User: My target is a recombinase from Bacillota, possibly just one domain: MPLSHILIACECQTPHVTEEEVKAAFVSAYNKLVIEKKEIIANAELIRRTLCDTTSLQEEKRRLESEMAVLVDMVQGCIAENARIAQDQAEYQKRYDGLVAKYDAAKDKYDETVAVISAKEAQSARLTAFTKALRERDGIIEDFDESLWGCMVEHITVGRNKEMTVTFQDGTEIQA

The starting minibinder is: DDDDDDQAAQDEEDLMAFMKRLSDDFLSGRLRRARRRGDDGDDDVDALLNELIRLFRRIVRDFRRRRRR

How does it sit?

Model: It lays two helices against the target. On the first, Met16 and Met19 rest on the target's Thr50. On the second, Leu49, Leu52, Ile53 and Phe56 gather around the target's Leu51, while arginines reach polar residues nearby. All structures and binding changes here are computed, not measured.

User: Each trial edits the running best, beginning with L27W/R57T/R64Y. Leu27 grazes the target's Lys120, Arg57 hydrogen-bonds to its Thr172, and Arg64 to its Ala42 backbone and Asn43. Is predicted binding lower or higher afterward?

Model: Lower. No reliable pose emerges. Losing the arginines' hydrogen bonds may matter, but the edits cannot be separated.

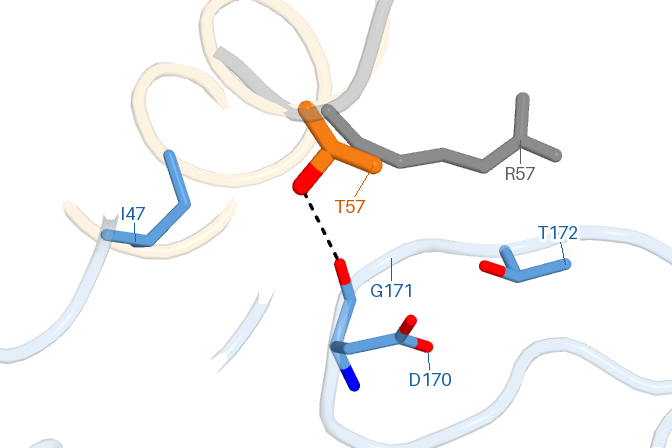
R57T near the target's Ile47, Asp170 and Thr172, with the old side chain gray, the new one orange and target residues blue. Each close-up shows one of several predicted models, with close polar atoms joined by dashes; the text goes by what most predictions agree on, which may be fewer bonds.

User: In M16L/R54H/F56E, Met16 touches the target's Leu46 and Thr50, Arg54 its Gly171, and Phe56 its Ile47 and Leu51. Which direction does predicted affinity move?

Model: Downward. Leu16 keeps the same partners, and His54 hydrogen-bonds to the target's Gly171 backbone. Glu56 bonds to the target's Thr50 but leaves Leu51. Putting a carboxylate on a greasy patch is a plausible cost.

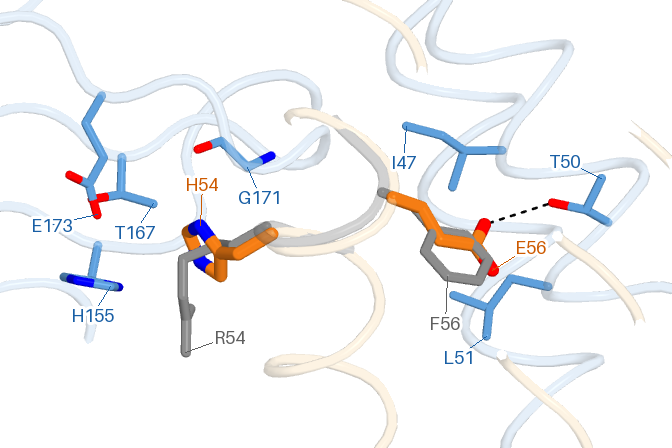
R54H/F56E with the target's Ile47, Thr50, Leu51 and Gly171.

User: Leu52 rests against the target's Leu51. Is L52K predicted to be harmful or helpful?

Model: Very harmful, apparently. The binder has no dependable placement, probably because lysine brings a charge into the hydrophobic cluster.

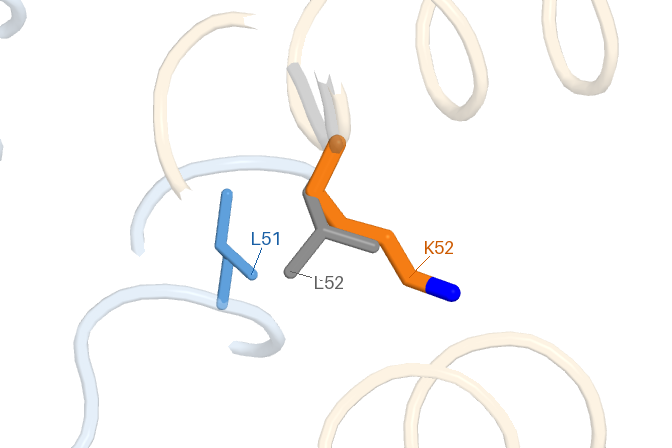
L52K beside the target's Leu51.

User: L52A/R68L changes that same leucine, plus an arginine that brushes the target's Glu39. Is modelled binding lower or higher?

Model: Neither; essentially the same. Ala52 still meets the target's Leu51, and Leu68 has no lasting partner. Position 52 seems to need nonpolar character more than bulk.

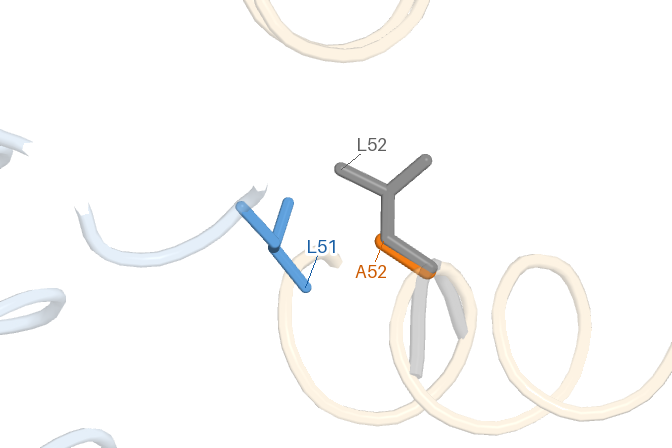
L52A beside the target's Leu51.

User: With M19Q/L31F, Met19 starts on the target's Thr50 and Leu31 on its Glu112. Where does predicted affinity go?

Model: Sharply downward, with no trustworthy pose. Glutamine may be too polar or phenylalanine too bulky; either could be responsible.

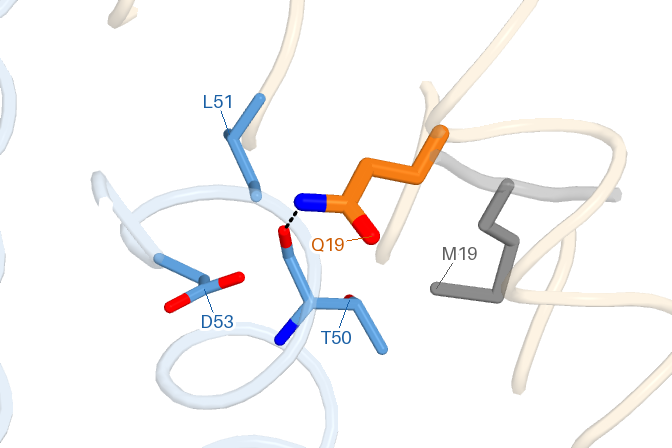
M19Q near the target's Thr50, Leu51 and Asp53.

User: L15Q/D46S/N50S alters light contacts: Leu15 with the target's Leu46, Asp46 with its Ala119, and Asn50 with its Gln123 and Glu154. Harmful or helpful?

Model: Very harmful, the prediction suggests, and docking becomes uncertain. Such faint contacts do not explain it, though serines might weaken the binder's helix.

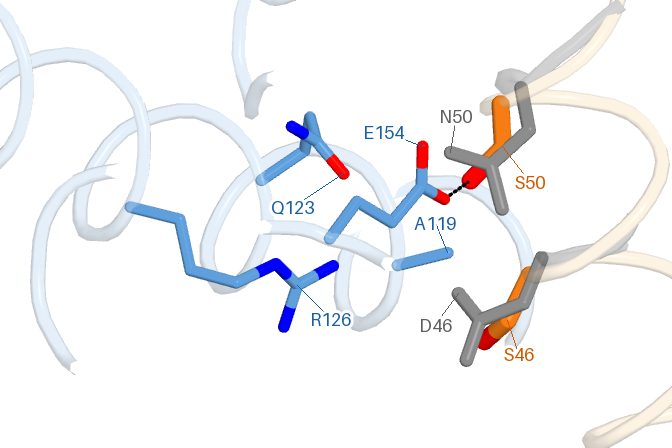
D46S/N50S near the target's Ala119, Gln123 and Glu154.

User: Next is L49Y/I53R/R57Q. Leu49 touches the target's Leu51, Ala119 and Lys120; Ile53 its Leu51, Gln123 and Asp170; Arg57 its Thr172. Is predicted binding lower or higher?

Model: Lower. Tyr49 keeps the leucine's partners, and Gln57 hydrogen-bonds to the target's Asp170 and Thr172. Arg53 also gains hydrogen bonds, but leaves the target's Leu51 and approaches its Arg126, where repulsion may offset the gains.

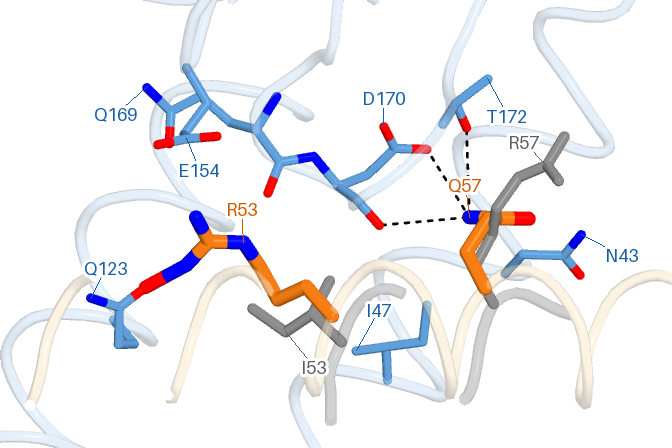
I53R/R57Q with the target's Gln123, Gln169, Asp170 and Thr172.

User: R57N alone replaces the arginine bonded to the target's Thr172. Which way does computed affinity move?

Model: Upward, making this the running best. Asn57 keeps that bond, adds one to the target's Asp170 backbone and nestles against Gly171. A short amide probably suits this loop. Gln57 bonded similarly, but its companion edits obscure its effect.

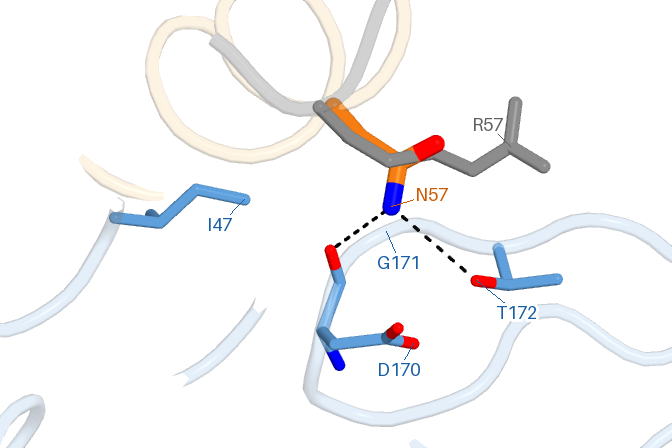
R57N with the target's Asp170, Gly171 and Thr172.

User: Leu49 lies among the target's Leu51, Ala119 and Lys120. Is L49E expected to be harmful or helpful?

Model: Harmful, apparently. Glu49 forms a salt bridge with the target's Lys120 but abandons Leu51 and Ala119. The charge pair seemingly cannot repay the lost nonpolar packing.

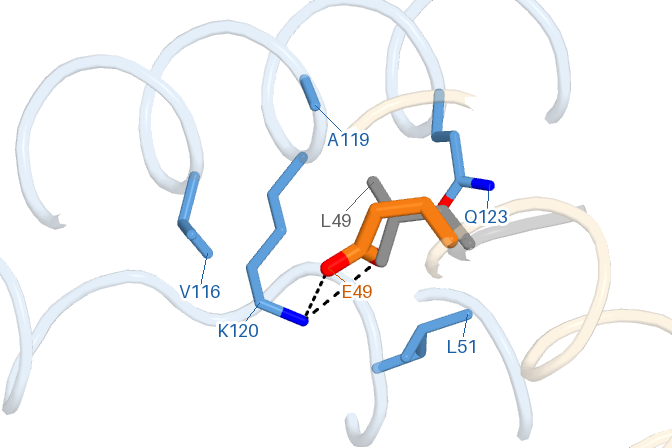
L49E with the target's Leu51, Ala119 and Lys120.

User: In L31I/G41V/I53V, Leu31 touches the target's Glu112, Gly41 has no regular partner, and Ile53 meets its Leu51, Gln123 and Asp170. Is predicted binding lower or higher?

Model: Higher, and all three carry forward. Ile31 stays on the target's Glu112, Val41 remains unpartnered, and Val53 keeps Gln123 and Asp170 but not Leu51. The contacts offer no clear explanation, and no edit can take sole credit.

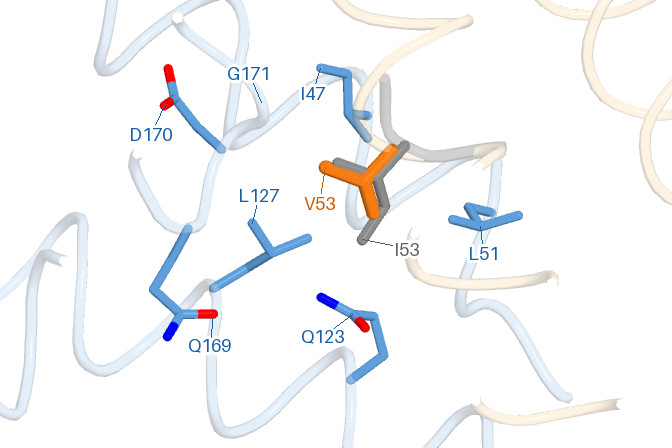
I53V near the target's Leu51, Gln123 and Asp170.

User: For L27I/R35K, Leu27 skims the target's Val116 and Lys120, while Arg35 bonds to its Asp108 backbone and pairs with Glu112. Which direction does modelled affinity take?

Model: Upward, so both join the running best. Ile27 settles onto the target's Val116, and Lys35 forms salt bridges with its Asp108 and Glu112. Closer packing, better charge pairing or both could account for it.

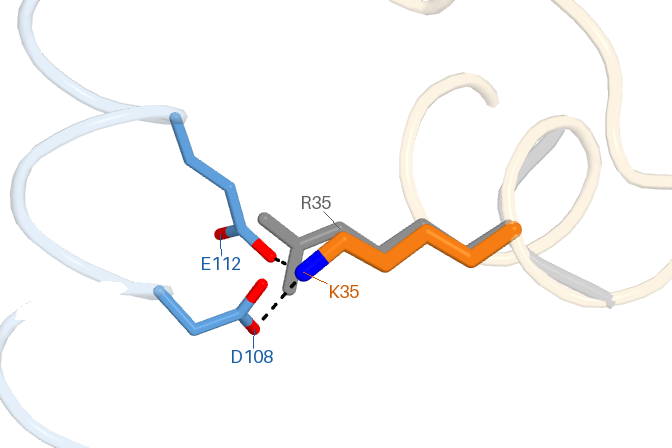
R35K with the target's Asp108 and Glu112.

User: Val60 sits against the target's Asn43 and Leu46. Is V60I harmful or helpful in the prediction?

Model: Neither, apparently, so valine stays. Ile60 also reaches the target's Ile47, suggesting spare room that brings little reward when filled.

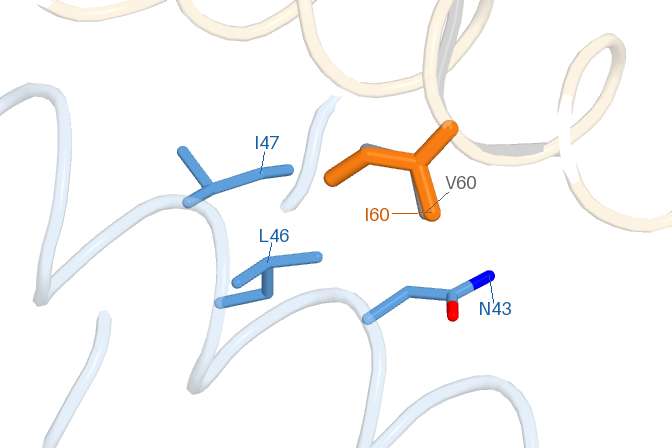
V60I with the target's Asn43, Leu46 and Ile47.

User: Then comes R54N/R64Y. Arg54 now pairs with the target's Glu154 and touches Thr167, and Arg64 hydrogen-bonds to its Asn43. Is predicted binding lower or higher?

Model: Neither; about the same, and the arginines stay. Both replacements only graze the target, so those polar links look dispensable. Tyr64 is therefore unlikely to explain the first trial by itself.

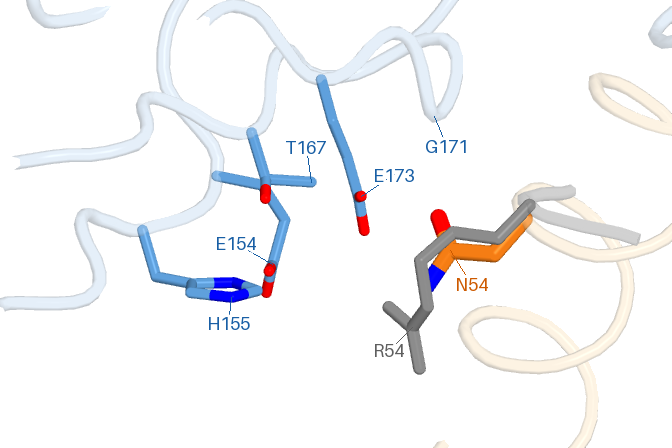
R54N near the target's Glu154, Thr167 and Gly171.

User: With I27H/R54L/F56M, Ile27 starts on the target's Val116, Arg54 on its Glu154 and Thr167, and Phe56 on its Ile47 and Leu51. Where does expected affinity move?

Model: Far downward, without a credible pose. Since position 54 tolerated asparagine, suspicion leans toward losing the isoleucine or the aromatic ring, though neither edit is isolated.

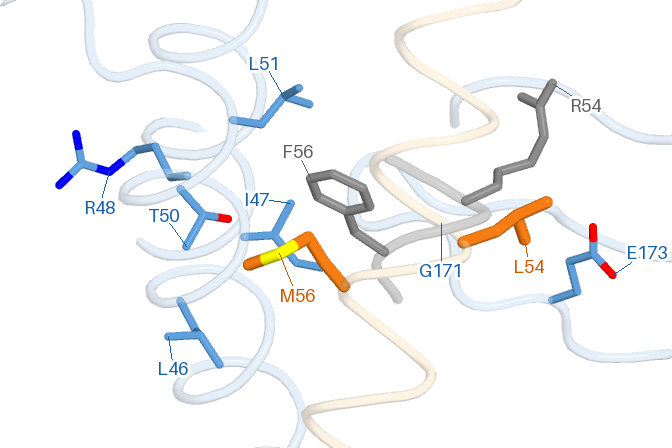
R54L/F56M, with the variant laid onto the earlier design's pose, near the target's Ile47, Leu51 and Gly171.

User: In M19L/R69Q, Met19 touches the target's Thr50, and Arg69 has no stable partner. Harmful or helpful?

Model: Neither, by the prediction, and the edits are not kept. Leu19 preserves that contact and Gln69 stays free, so another nonpolar residue seems acceptable at 19.

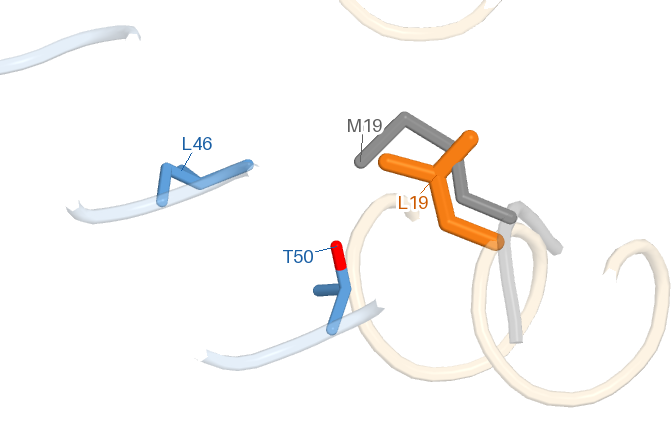
M19L near the target's Leu46 and Thr50.

User: For S23Y/L49R/R64H, Ser23 brushes the target's Leu51, Leu49 meets its Leu51, Ala119 and Lys120, and Arg64 bonds to its Asn43. Is predicted binding lower or higher?

Model: Much lower. Tyr23 leans on the target's Leu51, and His64 makes only glancing contact. Arg49 leaves the leucine's site, bonding to the target's Gln123 beside the like-charged Arg126. The binder's Lys35 also loses the target's Glu112. Charge at 49 is a likely contributor, as with glutamate.

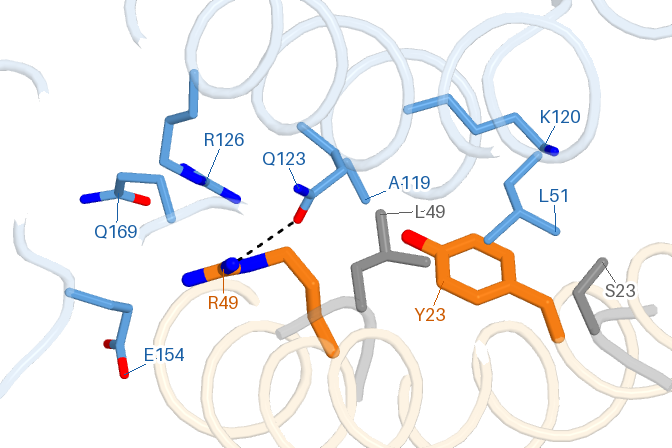
S23Y/L49R with the target's Leu51, Gln123 and Arg126.

User: Which design is best overall, and what does this target want?

Model: The best carries L27I/L31I/R35K/G41V/I53V/R57N and is predicted to bind far better than the start, with a confidently modelled interface: DDDDDDQAAQDEEDLMAFMKRLSDDFISGRIRRAKRRGDDVDDDVDALLNELVRLFNRIVRDFRRRRRR

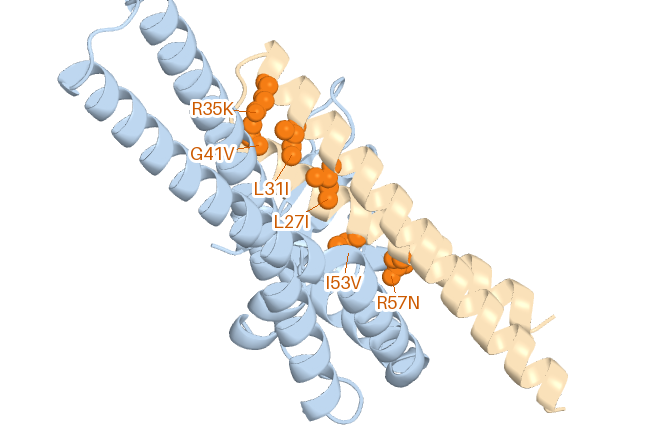
The final complex, with the target pale blue, the binder pale orange and side chains that differ from the start as orange spheres.

The predictions favor a nonpolar center, with the binder's Leu49, Leu52 and Phe56 around the target's Leu51, flanked by Met16, Met19 and Val60 along its Asn43 to Thr50 stretch. Positions 19, 52 and 60 allow some nonpolar variation.

Around that center, they favor Asn57 against the target's Asp170 to Thr172 loop. With less certain individual credit, they also favor branched nonpolar residues at 27, 31 and 53, and Lys35 facing the target's Asp108 and Glu112. The binder's Arg54 and Arg64 look replaceable.

They argue against charge at 49 or 52 and, more tentatively, against replacing Phe56 or placing arginine near the target's Arg126, even when a new hydrogen bond or salt bridge comes in exchange.